# Substitutions in a minibinder against a DUF86 protein

The target is a DUF86 domain-containing protein from Chloroflexota: MSKKSPADYLRDLLQELDDIATFTSEGKPGFFTDAKTRKAVIRSYEVIGEIAKRLPDNLRNANPQVDWRKLIGFRDFLAHHYEEVILEFIWDAVDDLPALRATITKMLDDLVVGE

The starting design is a minibinder of 94 residues: MSKEEILELLEEVYELAEKYQEKLERRERETEDEEEKRVIRQIKYAYRAILGQAEDIEDSEDEDAWSYLYYLLSKFLEGLRRFERLVREGEEEQ

Predicted complex (target, then binder):
């Protein structure tokens, strides 16, 4: 099985960020009352954390404005907890996504243009 | 962040938890602000999870275990900063 390139991982990450934006577009009450939406958002964050773990060290180190270890740790947090309080942790994380998306977009553009 | 830096952060969190324990419990009983209650519950939840995750962490070679601990420490600190802001704003409006 061929491995994904770093650019492919970044494209996948952007897709998950866009999916979360879609899933949360109806706001906090919709997130808290719709189990299907919650599962979809959690799955997207798990994929994001896995991608962050698999990115080359040099890409992560060149972009320290992203707290990569926190993203990876959030994946494990979601895997270990299913109490009502973790929904608040998930919802609070949504506020950080626009900045993350801007950074990932820049990283992808730099890889493609630099090639 | 290095493992050593994560351990230093853990010690800071232990000190802050001791310092804030009484205030958090008092505010949880007394506050009528639902956001303040929510933030207090998140702080307490994160700290309980920190205590569990920190056990034996120094012997762990599992990088995911270290990242999870770091996440919890970060959330505890973020929660405390938000808690202080909410309490200060409430006092200023009295």
């Amino acid at each position: 099985m061929s491995k994904k390139s770093p650019a492919d991982y970044l494209r996948d990450l952007l897709q998950e960020l866009d999916d979360i934006a879609t899933f949360t577009s109806e706001g906090k009450p919709g997130f808290f009352t719709d189990a299907k939406t919650r599962k979809a958002v959690i799955r997207s964050y798990e994929v994001i954390g896995e991608i962050a773990k698999r990115l080359p060290d040099n890409l992560r180190n060149a972009n320290p404005q992203v707290d990569w270890r926190k993203l990876i740790g959030f994946r494990d947090f979601l895997a270990h907890h299913y109490e009502e309080v973790i929904l608040e942790f998930i919802w609070d994380a949504v506020d950080d996504l626009p900045a993350l998306r801007a950074t990932i977009t820049k990283m992808l553009d730099d890889l493609v243009v630099g090639e | 962040m290095s493992k050593e830096e994560i351990l230093e952060l853990l010690e800071e969190v232990y000190e802050l938890a001791e310092k804030y324990q009484e205030k958090l419990e008092r505010r949880e009983r007394e506050t009528e602000d639902e956001e303040e209650k929510r933030v207090i519950r998140q702080i307490k939840y994160a700290y309980r999870a920190i205590l569990g995750q920190a056990e034996d962490i120094e012997d762990s070679e599992d990088e995911d275990a270290w990242s999870y601990l770091y996440y919890l420490l970060s959330k505890f600190l973020e929660g405390l900063r938000r808690f202080e802001r909410l309490v200060r704003e409430g006092e200023e409006e009295q």

The target site is mostly helical. It combines hydrophobic residues (I72, F74, F77, V85, I86, F89) and G73 with basic residues (K53, R69, K70) and acidic ones (D76, E88, D92), while loops supply D67, H81 and E83.

All structures and binding outcomes here are computed predictions, not measurements. Each candidate is made from the reference, meaning the best design so far, and compared with it.

## Candidate 1: Y45L

Problem: What does Y45L, in binder helix 2, do to the starting design?

Solution: It ranks worse. Neither design is placed reliably on the target, so contacts cannot explain the difference. The starting design remains the reference.

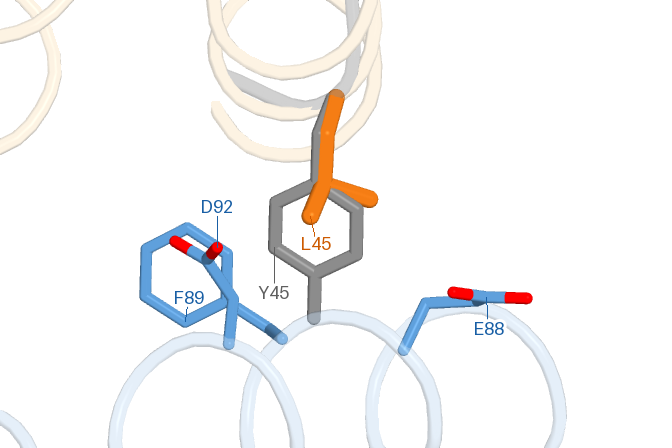
Y45L near target E88, F89 and D92, with the old binder laid onto the new pose, the old side chain gray, the new one orange and target residues blue. Dashes in these pictures mark polar contacts in a single prediction; a bond that most other predictions lack is treated as absent in the text.

## Candidate 2: E78I

Problem: How does E78I, which makes an acidic position in helix 3 hydrophobic, fare?

Solution: It is expected to hurt and is dropped. The binding pose stays uncertain, leaving no contacts to interpret.

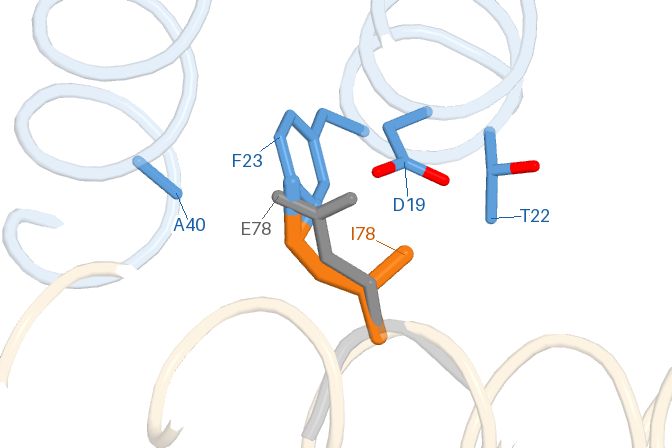
E78I near target D19, T22, F23 and A40, with the old binder laid onto the new pose.

## Candidate 3: Q42M

Problem: What follows from Q42M in helix 2?

Solution: It is predicted to improve binding. A credible pose emerges, with M42 against target E88 and F89. A flexible, nonpolar side chain probably suits the phenylalanine ring better than a polar amide does. Q42M is carried forward.

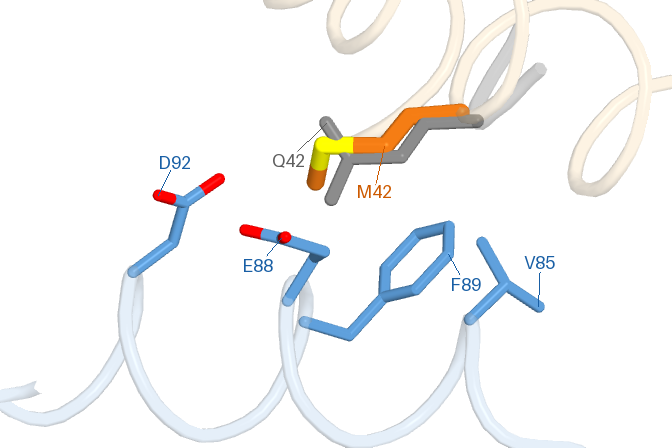
Q42M with target V85, E88, F89 and D92.

## Candidate 4: Y68L

Problem: Y68L removes an aromatic ring from helix 3. What is the effect?

Solution: The candidate ranks far better and becomes the reference. Y68 lies against target D76, F77 and H80 and hydrogen-bonds to H81, whereas L68 keeps only D76 and F77. Elsewhere, binder R41 gains a salt bridge to target E88, and binder Y45 reaches target I86. The smaller leucine may let helix 2 settle more favorably, outweighing the lost hydrogen bond.

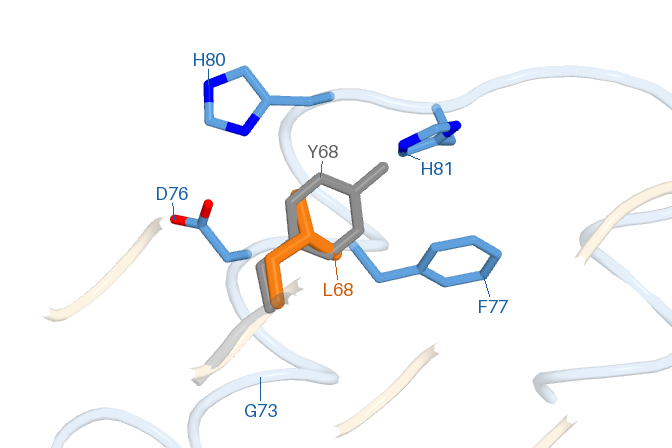
Y68L with target G73, D76, F77, H80 and H81.

## Candidate 5: R48L

Problem: What happens when R48L takes a positive charge from helix 2?

Solution: Binding is predicted to be much weaker, so R48 stays. Arginine forms a salt bridge with target E83, while leucine finds no lasting partner. Binder Y45 also loses target E83 and I86, and binder M42 and E78 approach target D92, the latter bringing like charges together. The bridge probably anchors helix 2 to the target loop.

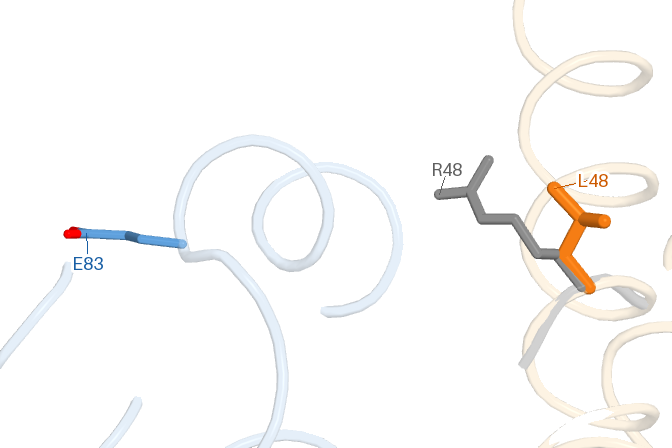
R48L with target E83.

## Candidate 6: M42V

Problem: How does the shorter, branched side chain of M42V perform in helix 2?

Solution: It ranks worse, and M42 is kept. Methionine meets target E88 and F89, but valine meets only F89. New contacts from binder A46 and Y71 to target F89 apparently do not make up for the shorter reach.

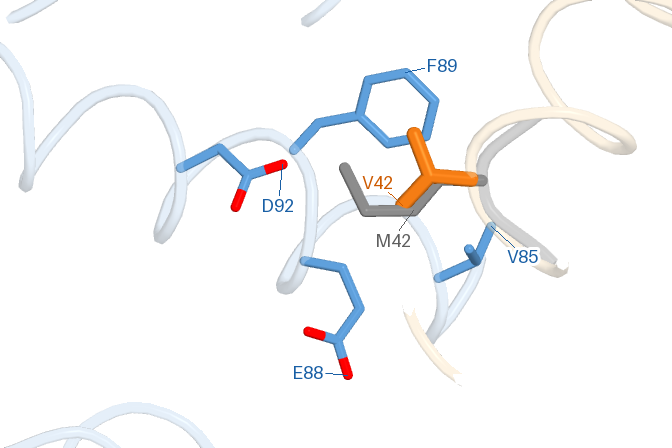
M42V with target V85, E88, F89 and D92.

## Candidate 7: D64L

Problem: What does D64L, a change from acidic to nonpolar in helix 3, do?

Solution: It is predicted to impair binding severely and is discarded. D64 forms a salt bridge with target K53 while resting against the like-charged target D76. Leucine only grazes target K53, I72 and D76. Target D92 also gains contact with binder M42 but loses its bridge to binder R38. The attraction to lysine seems to outweigh any repulsion between the aspartates.

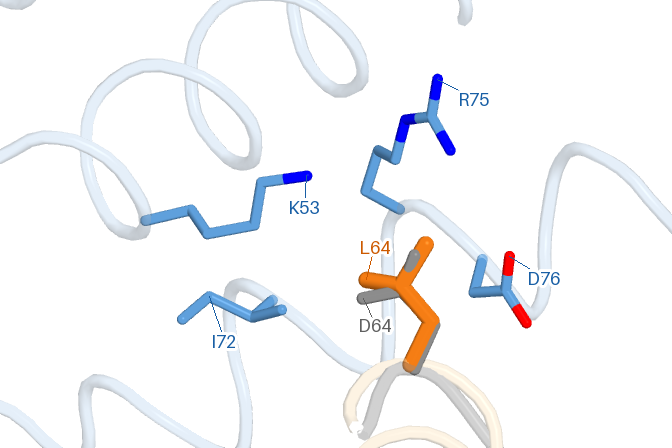
D64L with target K53, I72, R75 and D76.

## Candidate 8: R38I

Problem: How does the design respond to R38I, a change from basic to nonpolar in helix 2?

Solution: The substitution is expected to help and joins the reference. R38 forms salt bridges with target E88 and D92 but sits near the positive target K28. I38 simply rests against target E88, which also loses its bridge to binder R41. Relief of repulsion, with packing preserved, may be worth more than these bridges.

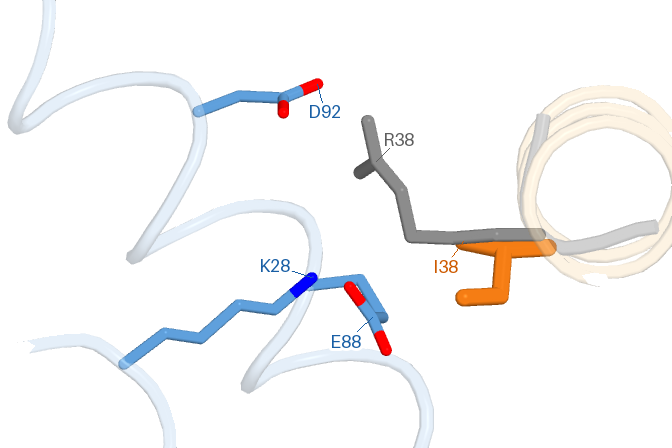
R38I with target K28, E88 and D92.

## Candidate 9: K75Q

Problem: What comes of neutralizing a lysine in helix 3 with K75Q?

Solution: The candidate is predicted to bind more weakly, so K75 remains. Both side chains touch target F89, but only lysine pairs with target D92. The salt bridge from binder E78 to target K70 disappears too, suggesting that charge pairing matters here.

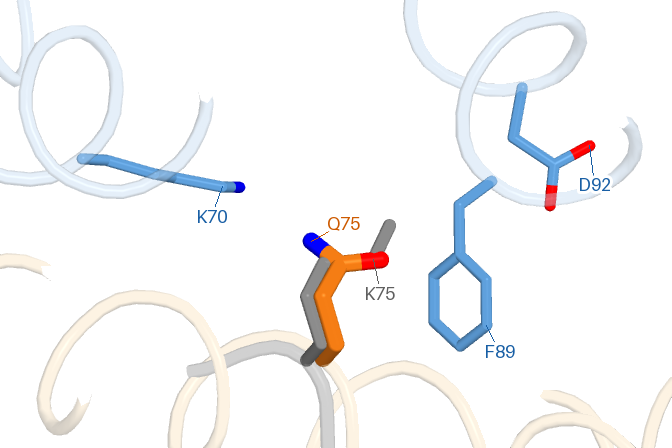
K75Q with target K70, F89 and D92.

## Candidate 10: D64W

Problem: D64W puts a large aromatic side chain on helix 3. How does it rank?

Solution: It ranks far worse and is not kept. Tryptophan spreads across target E50, K53, I72, R75 and D76 but cannot form aspartate's salt bridge to K53. On this highly charged patch, broader contact appears a poor replacement for a matching charge.

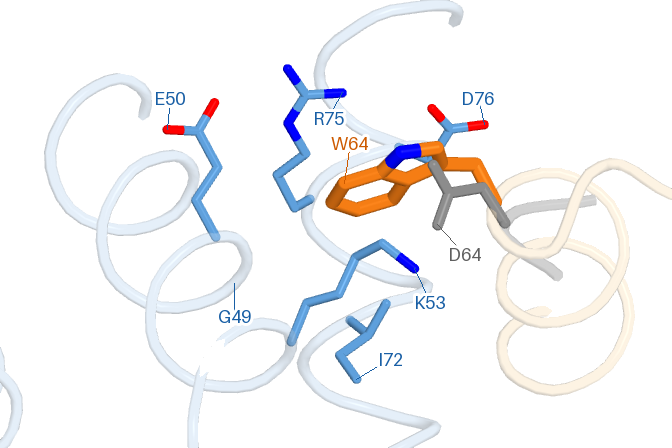
D64W with target E50, K53, I72, R75 and D76.

## Candidate 11: E32K

Problem: What does the charge reversal E32K do in a binder loop?

Solution: Predicted binding is about the same, and the reference keeps E32. Neither side chain holds a persistent contact with the target, which probably explains the indifference to charge.

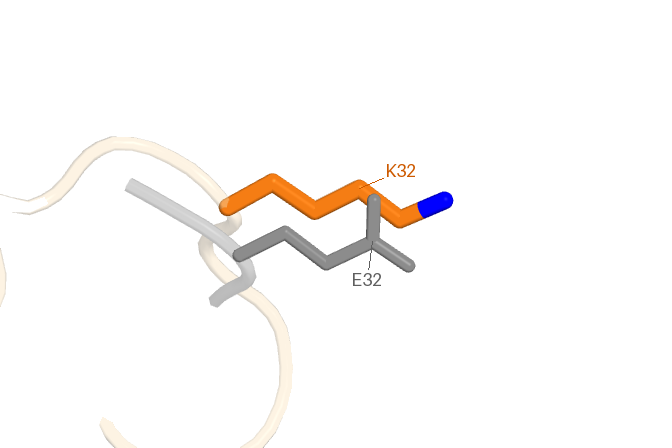
E32K, with no target residue close enough to be drawn.

## Candidate 12: M42Y

Problem: What is the result of adding a ring to helix 2 with M42Y?

Solution: It is expected to hurt greatly, so M42 stays. Methionine fits against target E88 and F89, whereas the tyrosine design can no longer be placed reliably. The rigid ring may be too bulky, though there are no dependable contacts to confirm this.

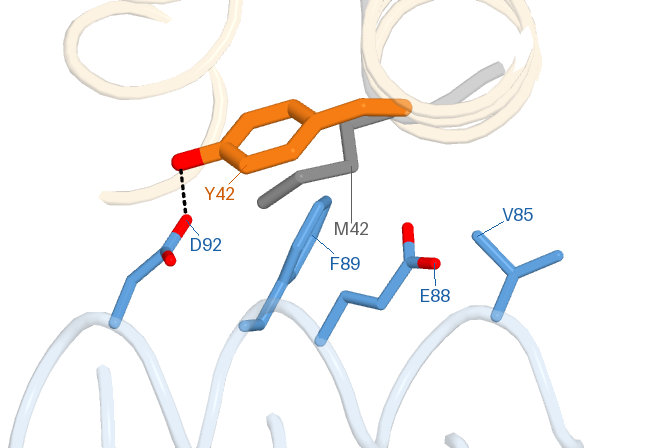
M42Y with target V85, E88, F89 and D92.

## Candidate 13: D64T

Problem: How does a small polar side chain fare in helix 3 with D64T?

Solution: The design is predicted to bind much more weakly, and D64 is retained. Threonine still touches target D76, but the bridge to target K53 is gone, and binder E78 nears the like-charged target D92. Leucine, tryptophan and threonine differ widely, so their shared lack of negative charge is the likely cause.

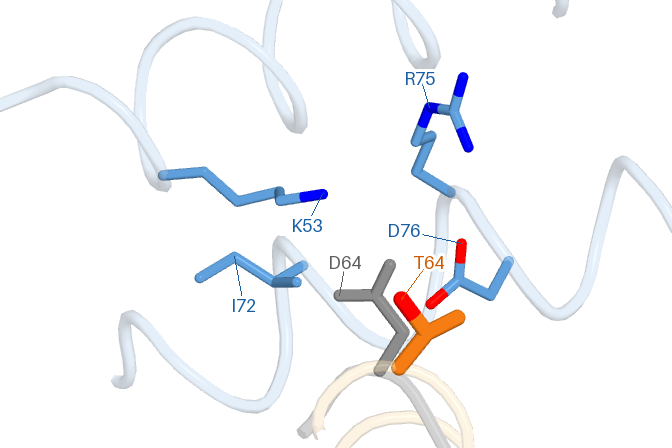
D64T with target K53, I72, R75 and D76.

## Candidate 14: M42V

Problem: What does M42V do now that helix 2 also carries R38I?

Solution: It ranks far worse and is again dropped. Valine keeps target F89 but loses target E88, while binder Y71 gains contact with F89. Methionine's reach may matter more now that binder positions 38 and 41 no longer form salt bridges with target E88.

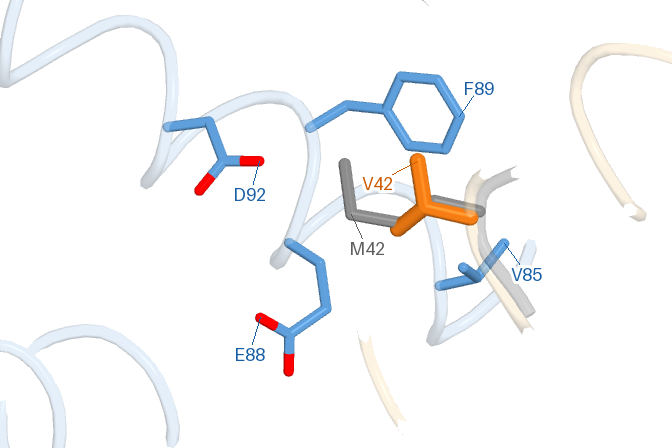
M42V with target V85, E88, F89 and D92.

## Candidate 15: G52A

Problem: G52A adds a methyl group to helix 2. What follows?

Solution: The ranking is essentially unchanged, and G52 stays. Alanine generally favors a helix more than glycine does, but neither residue engages the target consistently here.

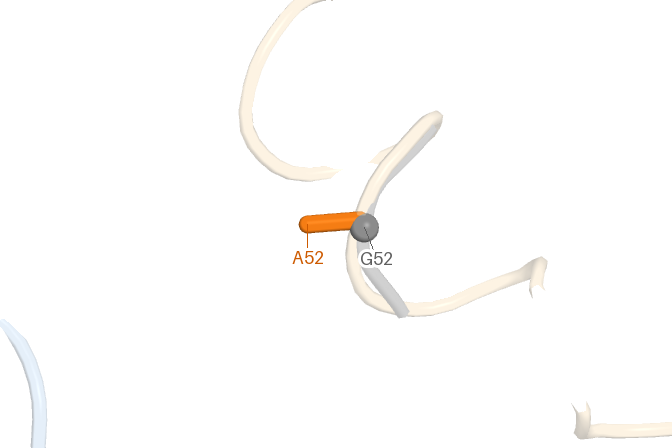
G52A, with no target residue near enough to be shown.

## Candidate 16: Y70H

Problem: What happens when Y70H exchanges one ring for another in helix 3?

Solution: It is predicted to impair binding sharply and is set aside. Both rings hydrogen-bond to target D67 and lie against target D67, R69 and K70, so the local contacts do not explain the loss. Binder E78 does move close to target D92, which may add repulsion.

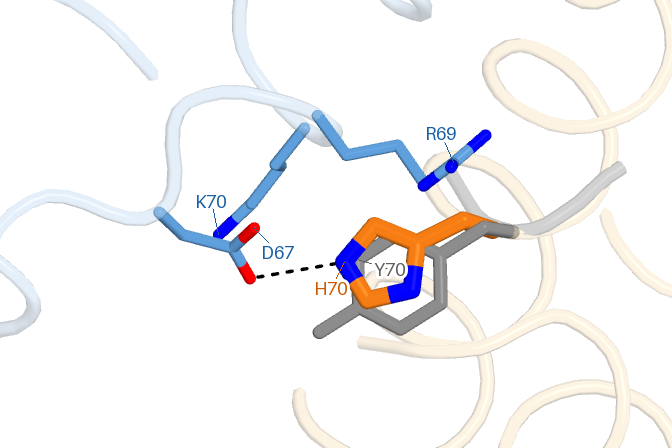
Y70H with target D67, R69 and K70.

## Candidate 17: R41H

Problem: How does R41H, in helix 2, compare with the reference?

Solution: Much weaker binding is predicted, so R41 is kept. Arginine leans on target V85, whereas histidine makes no stable contact, and binder E78 again approaches target D92. Arginine's long side chain probably provides a reach that histidine lacks.

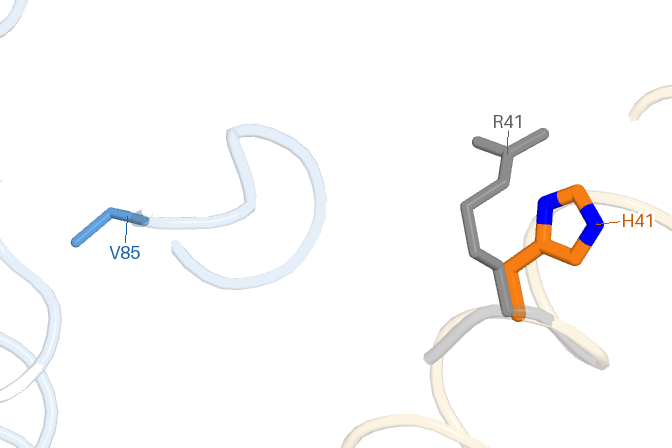
R41H with target V85.

## Candidate 18: Y45L

Problem: What does Y45L do in helix 2 of the current reference?

Solution: It is expected to hurt badly and is rejected. Y45 nestles among target F77, H81, E83, V85, I86 and F89 and hydrogen-bonds to H81. Leucine loses H81 and I86, suggesting that this pocket favors tyrosine's length and polar tip.

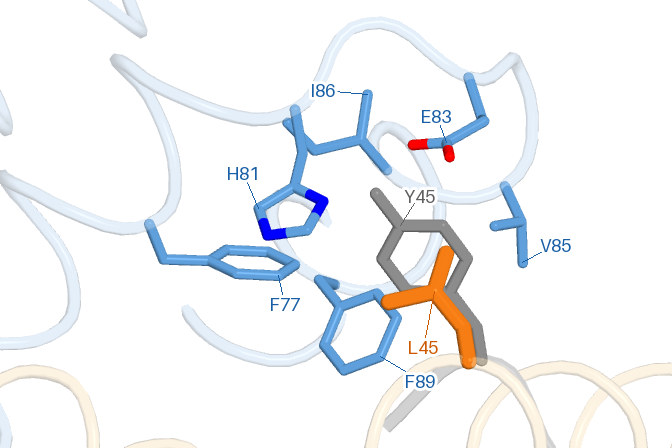
Y45L with target F77, H81, E83, V85, I86 and F89.

## Candidate 19: Y45W

Problem: How does the larger ring of Y45W fare at the same position?

Solution: It ranks far worse, and Y45 remains. Tyrosine's fit among target F77, H81 and their neighbors gives way to an uncertain pose. Tryptophan may be too wide, and like leucine it lacks the hydroxyl, but no reliable contacts settle the matter.

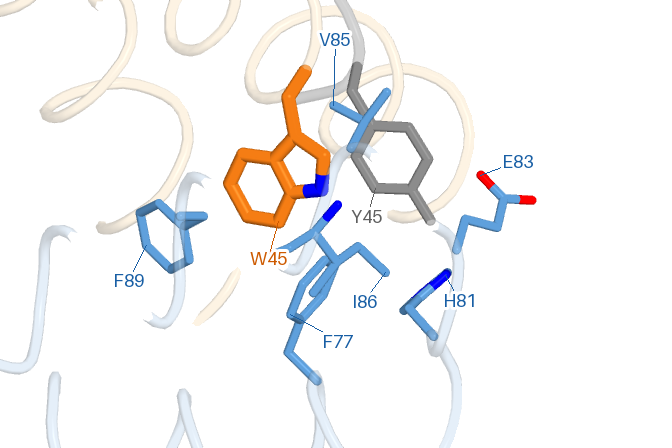
Y45W with target F77, H81, E83, V85, I86 and F89.

## The final design: R38I+Q42M+Y68L

The best design overall carries R38I+Q42M+Y68L: MSKEEILELLEEVYELAEKYQEKLERRERETEDEEEKIVIRMIKYAYRAILGQAEDIEDSEDEDAWSLLYYLLSKFLEGLRRFERLVREGEEEQ

It ranks far better than the starting design, and its interface is predicted with confidence.

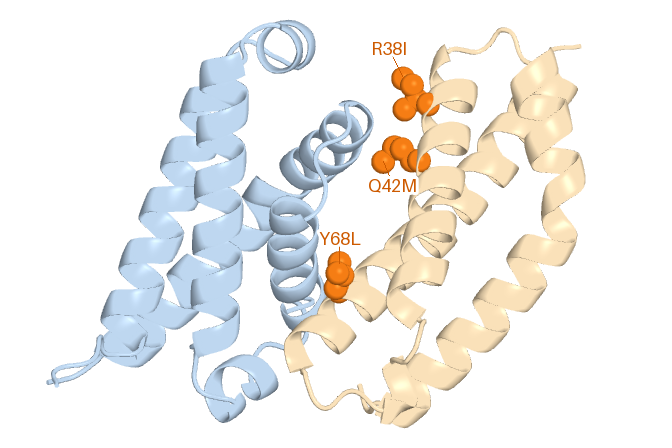
The final complex, with the target pale blue, the binder pale orange and the side chains of R38I+Q42M+Y68L as orange spheres.

## What this target wants from a binder

The predictions favor a hydrophobic center, formed by binder helices 2 and 3 over target F77 and F89, with carefully sized side chains. Position 42 does best with long, flexible methionine, and position 45 with tyrosine, which also hydrogen-bonds to target H81. Position 68 prefers leucine to tyrosine. Binder Y71 and L72 also cover target F77, though neither is tested by substitution.

Around this center, the predictions favor matched charges: binder D64 with target K53, binder R48 with target E83, and binder K75 with target D92. They also favor keeping binder R41 beside target V85 and binder Y70 beside target D67. At position 38, near target K28, isoleucine is preferred to arginine despite the lost salt bridges.

The substitutions predicted to be worth avoiding are those that neutralize binder positions 48, 64 or 75, shrink or enlarge the side chains at 42 and 45, or put histidine at 41 or 70. Those tried away from the interface, at 32 and 52, make little predicted difference.